# Pairing a minibinder with thiamine phosphate synthase

This site on thiamine phosphate synthase poses a mixed chemical problem: a strand offers backbone groups that need hydrogen-bond partners, while nonpolar side chains lie among charged ones. The starting design, a 94-residue minibinder, lays a strand along the target's and rests a helix on the adjoining surface.

Target sequence: MKIEGVKLRLYAVTDRAWAADEDALMDQIAAAIDGGAGIVQLREKHLDHDAFLREARRFVALCREKGVISIINDAVDIAAAVGADGVHVGQSDLAAGRAREVLGPDKLIGVSAHSVEE

Starting binder: SEENEVLIFIVYPEPGMADSTEELRATFRQFLRLAEQVAQEVLEIVREARRRFPDSKANQISLSALPGGRVLLRIDVSRTESKFFVYDKDNNLL

Predicted complex (target, then binder):
Amino acid sequence: MKIEGVKLRLYAVTDRAWAADEDALMDQIAAAIDGGAGIVQLREKHLDHDAFLREARRFVALCREKGVISIINDAVDIAAAVGADGVHVGQSDLAAGRAREVLGPDKLIGVSAHSVEE
Amino acid sequence: SEENEVLIFIVYPEPGMADSTEELRATFRQFLRLAEQVAQEVLEIVREARRRFPDSKANQISLSALPGGRVLLRIDVSRTESKFFVYDKDNNLL
Repeated sequence: MKIEGVKLRLYAVTDRAWAADEDALMDQIAAAIDGGAGIVQLREKHLDHDAFLREARRFVALCREKGVISIINDAVDIAAAVGADGVHVGQSDLAAGRAREVLGPDKLIGVSAHSVEE
Repeated sequence: SEENEVLIFIVYPEPGMADSTEELRATFRQFLRLAEQVAQEVLEIVREARRRFPDSKANQISLSALPGGRVLLRIDVSRTESKFFVYDKDNNLL
């Protein structure tokens, strides 16, 4: 009754503070998935591009193995390169239209609604 | 419509949330149980919010870890209005 015709998904947003290094971060992401997360957003603010790309590749592989949706925060080019299921962007980041152009029609694009009119 | 309704409960990281992989897994299991417990009420709130504010894009649902194993459920009804519910470590409404 409660869930009939409605799907429930937990959407986890990662934090660099979860782990000291890439290996530990992947362990924490796996733990969140094992606990019930069906969508995970990889969020990095301060990694250089090559380090984030390497981390994102591992992230997407883990999500694919576990059968969950992978979302990359802000870095549309990295999401495209690693084959993530989508991206999440804000108003101060690459615009949703630009993200669609880079990723094509089949990828997920999330936008912070709060930041659209500000 | 072809669209199925999907309730997405966003879990933002909170300080101390991931002290160990075991603790993180347990926290997410609690959140999933809570989401299942409240799904019907949340759906009703969101449907009413969409009637009251049909142009709003701010219908976000989130779960946050609070001290003592408590959980904050936040439902953004509009850009300026949110509902908050607090649950204890056993998912009882406080």

Nothing here is assayed; all structures and effects on binding are computed predictions. Each candidate is compared with the incumbent, the best design so far, and every mutation is in the binder.

## An outlying loop and the helix

Problem: Does the loop mutation Q60P make a better or a worse binder?

Solution: A far worse one, by prediction. The binder's Gln60 has no steady target contact, and with proline the binder cannot be placed reliably. Proline restricts the backbone, but the contacts do not explain the loss.

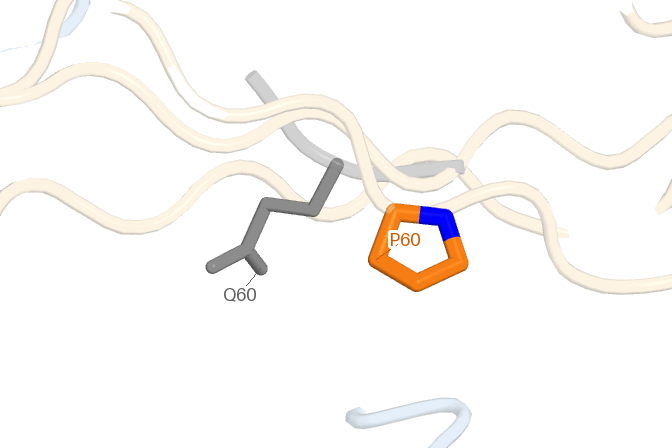
Q60P overlaid on the earlier design's pose, with the old side chain gray and the new one orange; target residues, blue elsewhere, are too distant to draw. Only one of the repeated predictions is pictured each time, with dashes for its possible hydrogen bonds; the text follows the consensus of the predictions, so the two can differ.

Problem: Does A58S, in the same loop, give the target a stronger partner?

Solution: No, an equivalent one is predicted. Alanine and serine both just graze the target's Ala113, so a small added hydroxyl seems to matter little.

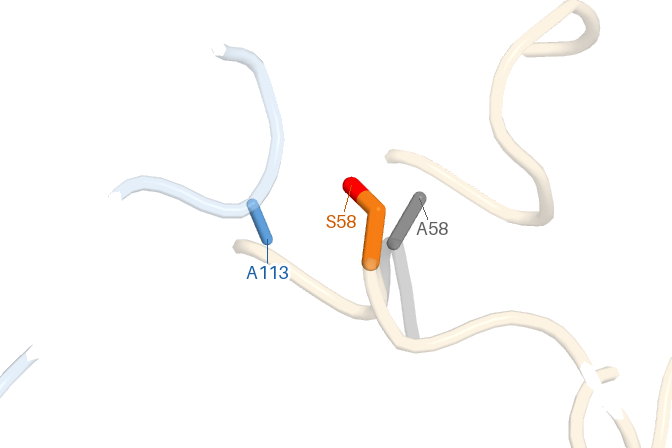
A58S beside the target's Ala113.

Problem: Is binding diminished by the helix mutation E36Y?

Solution: Yes, predicted binding falls sharply. The binder's Glu36 rests against the target's Leu8, whereas the tyrosine candidate has no dependable bound arrangement. The aromatic ring may fit poorly where a flexible chain lay.

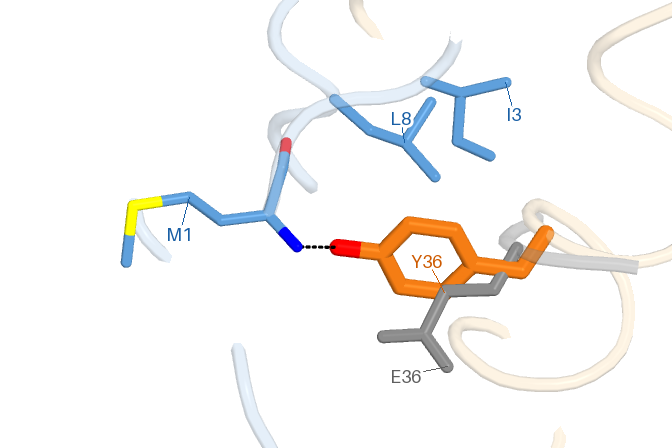
E36Y with the target's Met1, Ile3 and Leu8.

## The paired strand and the helix beside it

Problem: Is L7S, in the binder's strand, bad news for binding?

Solution: Neither good nor bad, as modelled. Serine gives up leucine's packing against the target's Val6 and Leu8 but keeps the backbone hydrogen bonds to its Lys7 and Arg9. The binder's Ala18 and Phe31 also lose packing, while its Leu43 reaches the target's Val6, perhaps compensating.

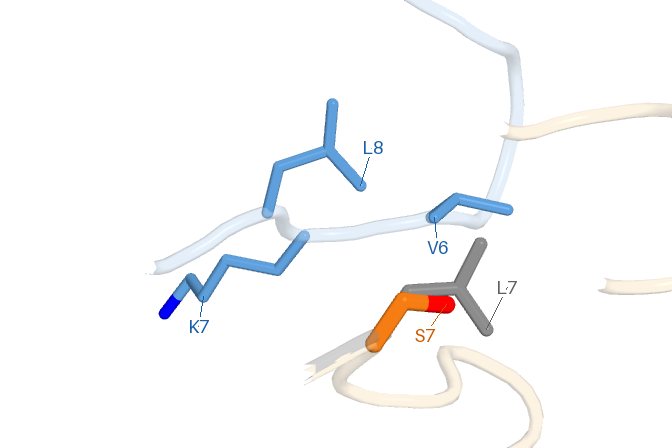
L7S with the target's Val6, Lys7 and Leu8.

Problem: Does L7F make a better or a worse binder?

Solution: Neither; predicted binding stays comparable. Phenylalanine keeps leucine's packing partners and backbone bonds. Taken with serine, this suggests that the position contributes mainly through its backbone.

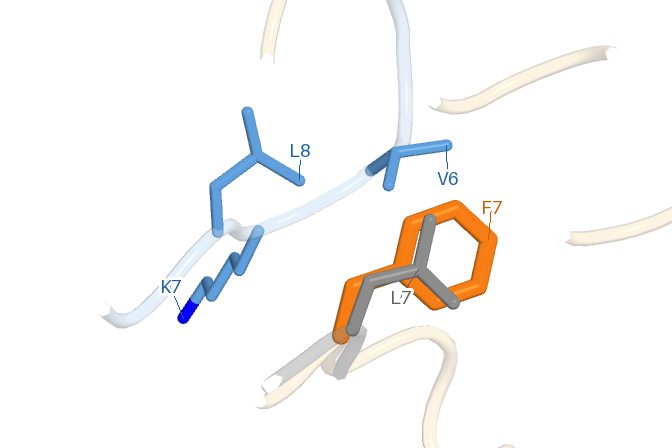
L7F with the target's Val6, Lys7 and Leu8.

Problem: Does the helix mutation F28W give the target a stronger partner than the incumbent?

Solution: No, a weaker one is expected. The binder's Phe28 lies against the target's Ala12, Ala32, Gly35 and Ala37, small residues that let a ring approach closely. Tryptophan leaves the binder's placement uncertain, possibly because its larger ring outgrows that space.

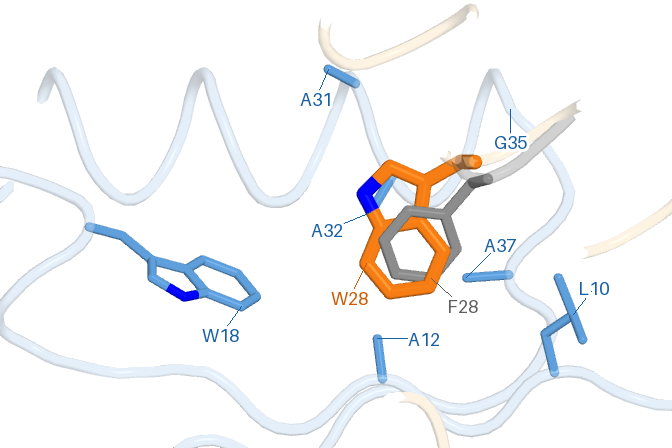
F28W amid target residues including Ala12, Ala32, Gly35 and Ala37.

Problem: Is binding diminished in the E36D candidate?

Solution: Yes, it is predicted to weaken. Aspartate trades glutamate's contact with the target's Leu8 for packing and a hydrogen bond at the target's Met1, while the binder's Ala39 gains the target's Ile3. Given the tyrosine result, this helix position may need both reach and slimness.

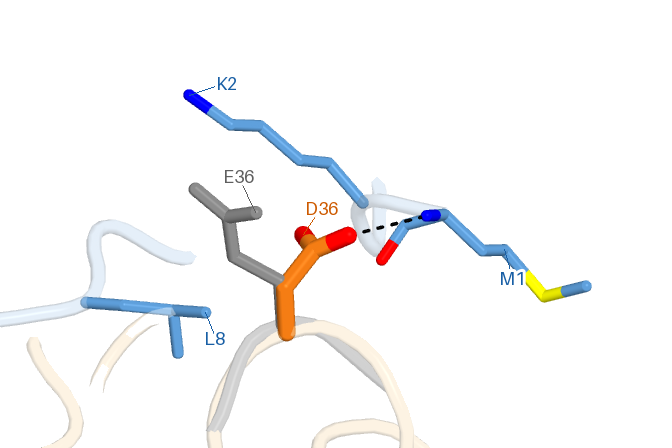
E36D with the target's Met1, Lys2 and Leu8.

Problem: Is the strand mutation V6E bad news for binding?

Solution: No, it is good news: predicted binding improves, and this candidate becomes the incumbent. The binder's Val6 leans on the target's Lys7. Glutamate keeps that contact and adds a salt bridge to the target's Arg9, so the gain probably comes from matching this basic stretch with a negative charge.

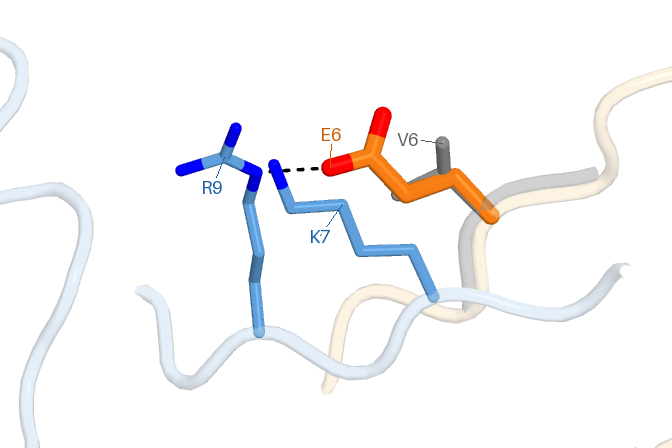
V6E with the target's Lys7 and Arg9.

Problem: With V6E carried forward, does the helix mutation L32K make a better or a worse binder?

Solution: Neither; modelled binding is similar, and leucine stays. The binder's Leu32 sits against the target's Leu10, whereas lysine only brushes that residue and the target's Gly35 and Gly36. The binder's Val11 gains packing with the target's Leu10 and Ala12, which may offset lost packing and backbone bonding at the target's Val13.

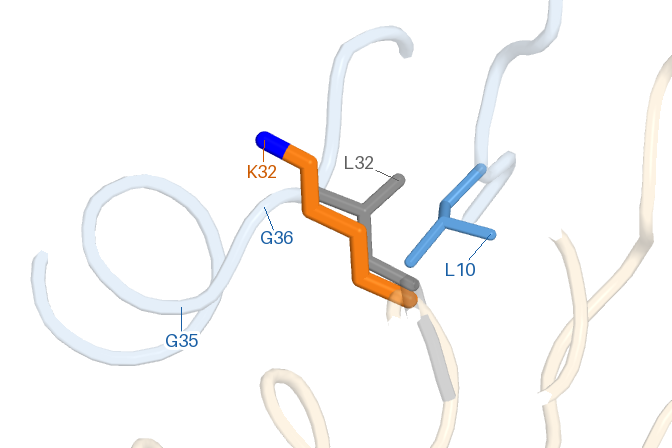
L32K with the target's Leu10, Gly35 and Gly36.

## The loops and the helix face

Problem: Does Q60P, now added to V6E, give the target a stronger partner?

Solution: Yes, a stronger one is predicted, and the new incumbent carries both mutations. Where glutamine has no lasting contact, proline skims the target's His114; meanwhile the binder's Glu6 stops packing against the target's Lys7. These small shifts hardly explain the gain. Since Q60P fares so badly in the starting design, its effect appears to depend on the accompanying sequence.

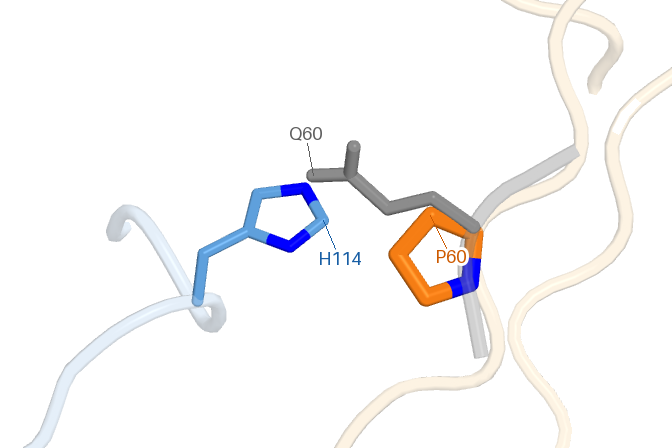
Q60P beside the target's His114.

Problem: Is binding diminished by P13L, in the loop after the paired strand?

Solution: Yes, greatly, by prediction. The binder's Pro13 nestles against the target's Val13 and Asp15, and with leucine no trustworthy complex emerges. Proline's compact, rigid ring may hold this loop in a shape that fits.

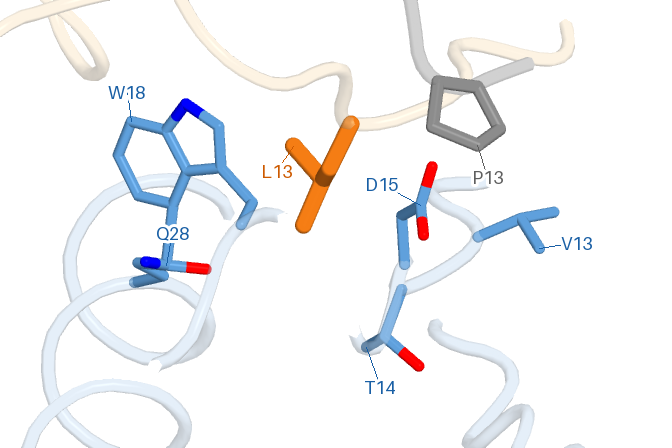
P13L with target residues including Val13, Asp15 and Trp18.

Problem: Is the helix mutation R29A bad news for binding?

Solution: Yes, very bad news, as modelled. Alanine keeps the backbone hydrogen bond with the target's Gly35 but loses arginine's packing there. Glycine leaves its backbone exposed, and a long side chain may be needed to cover it.

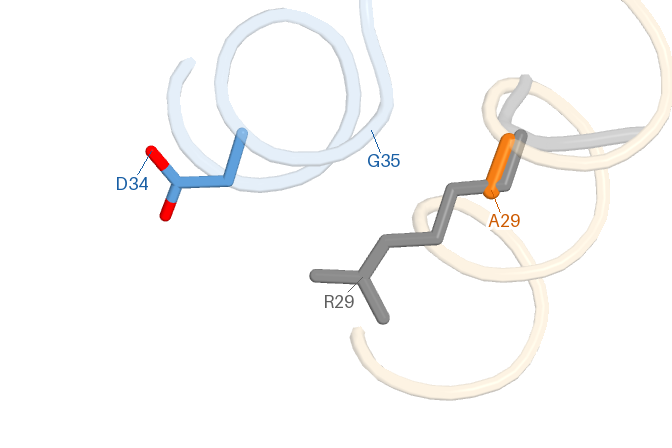
R29A with the target's Asp34 and Gly35.

Problem: Does the loop mutation E14V make a better or a worse binder?

Solution: A much worse one is predicted. Neither side chain touches the target consistently, yet the binder's Ala18 loses its packing against the target's Trp18 and its hydrogen bond to the target's Gln28. Branched valine may act indirectly, by reshaping the loop.

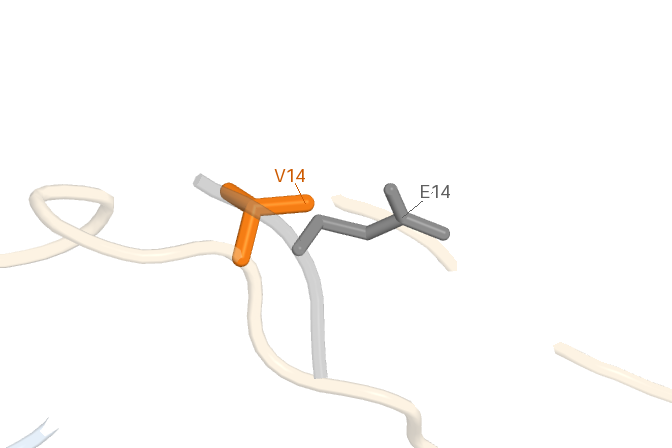
E14V, with no target residue near enough to draw.

Problem: Does the helix mutation A35G give the target a stronger partner?

Solution: No, a far weaker one is expected. The binder's Ala35 lightly touches the target's Leu8 and Leu10; glycine grazes only Leu8. The binder's Ala18 again loses its hold, and its Thr21 stops packing against the target's Gln28, although its Pro13 and Leu24 gain contacts. Glycine's flexibility may loosen the helix.

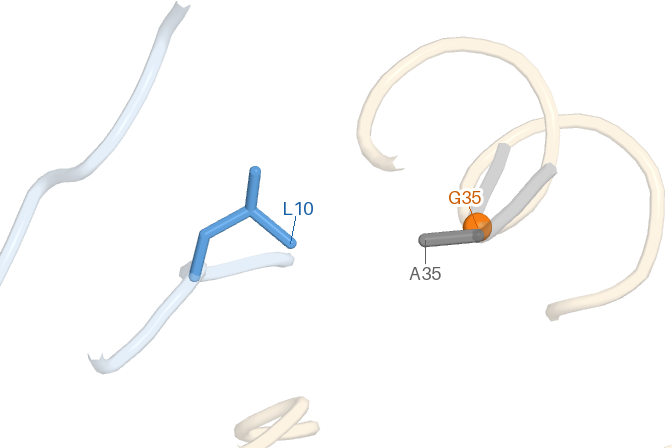
A35G beside the target's Leu10.

Problem: Is binding diminished by the loop mutation A58E?

Solution: Yes, computed binding drops steeply. Alanine makes only glancing contact with the target's Ala113, and glutamate leaves the binder without a credible placement. Serine is tolerated in the starting design, so size or charge may be responsible, though the neighbouring sequence now differs too.

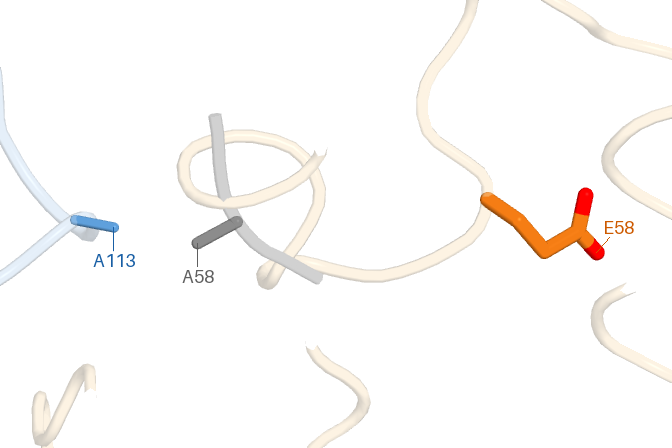
A58E overlaid on the earlier design's pose, beside the target's Ala113.

Problem: Is the helix mutation R25A bad news for binding?

Solution: Yes, the predicted loss is large. The binder's Arg25 lies along the target's Ala31 and Asp34, while alanine reaches only Ala31. New packing by the binder's Pro13 and Leu24 does not make up the difference. Arginine's length, and perhaps its charge, seems to suit the acidic Asp34.

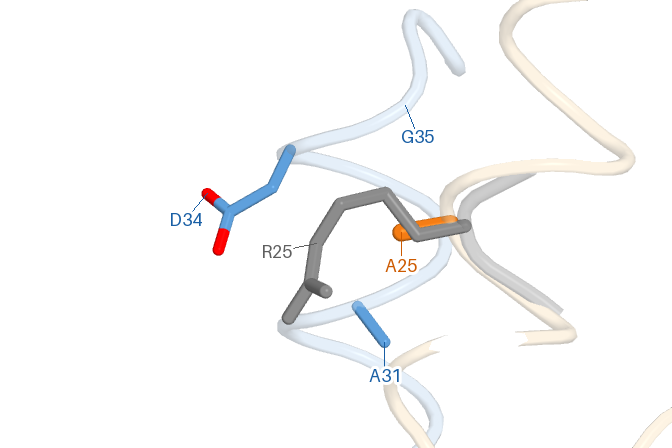
R25A with the target's Ala31, Asp34 and Gly35.

## The interface as a whole

The best design carries V6E and Q60P and is predicted to bind far better than the start.

Final binder: SEENEELIFIVYPEPGMADSTEELRATFRQFLRLAEQVAQEVLEIVREARRRFPDSKANPISLSALPGGRVLLRIDVSRTESKFFVYDKDNNLL

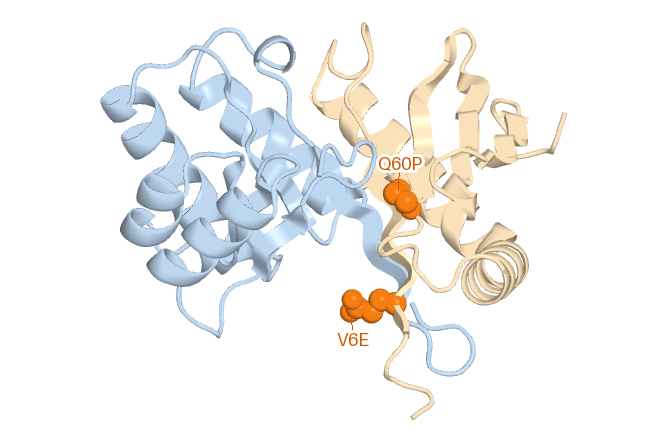
The final complex, with the target pale blue, the binder pale orange and the V6E and Q60P side chains as orange spheres.

The predictions favor a binder strand paired through the backbone of positions 5, 7, 9 and 11, with an acidic residue at 6 facing the target's Arg9. Along the binder's helix they favor long arginines at 25 and 29, phenylalanine at 28, alanine at 35 and glutamate at 36. In its loops they favor Pro13, Glu14, a small residue at 58 and, when Glu6 is present, Pro60.

Binder positions 7 and 32 tolerate the changes tried. The predictions argue against bulkier rings at 28 or 36, shorter side chains at 25, 29 or 36, glycine at 35, and disturbing the loop that meets the target's Trp18 and Gln28.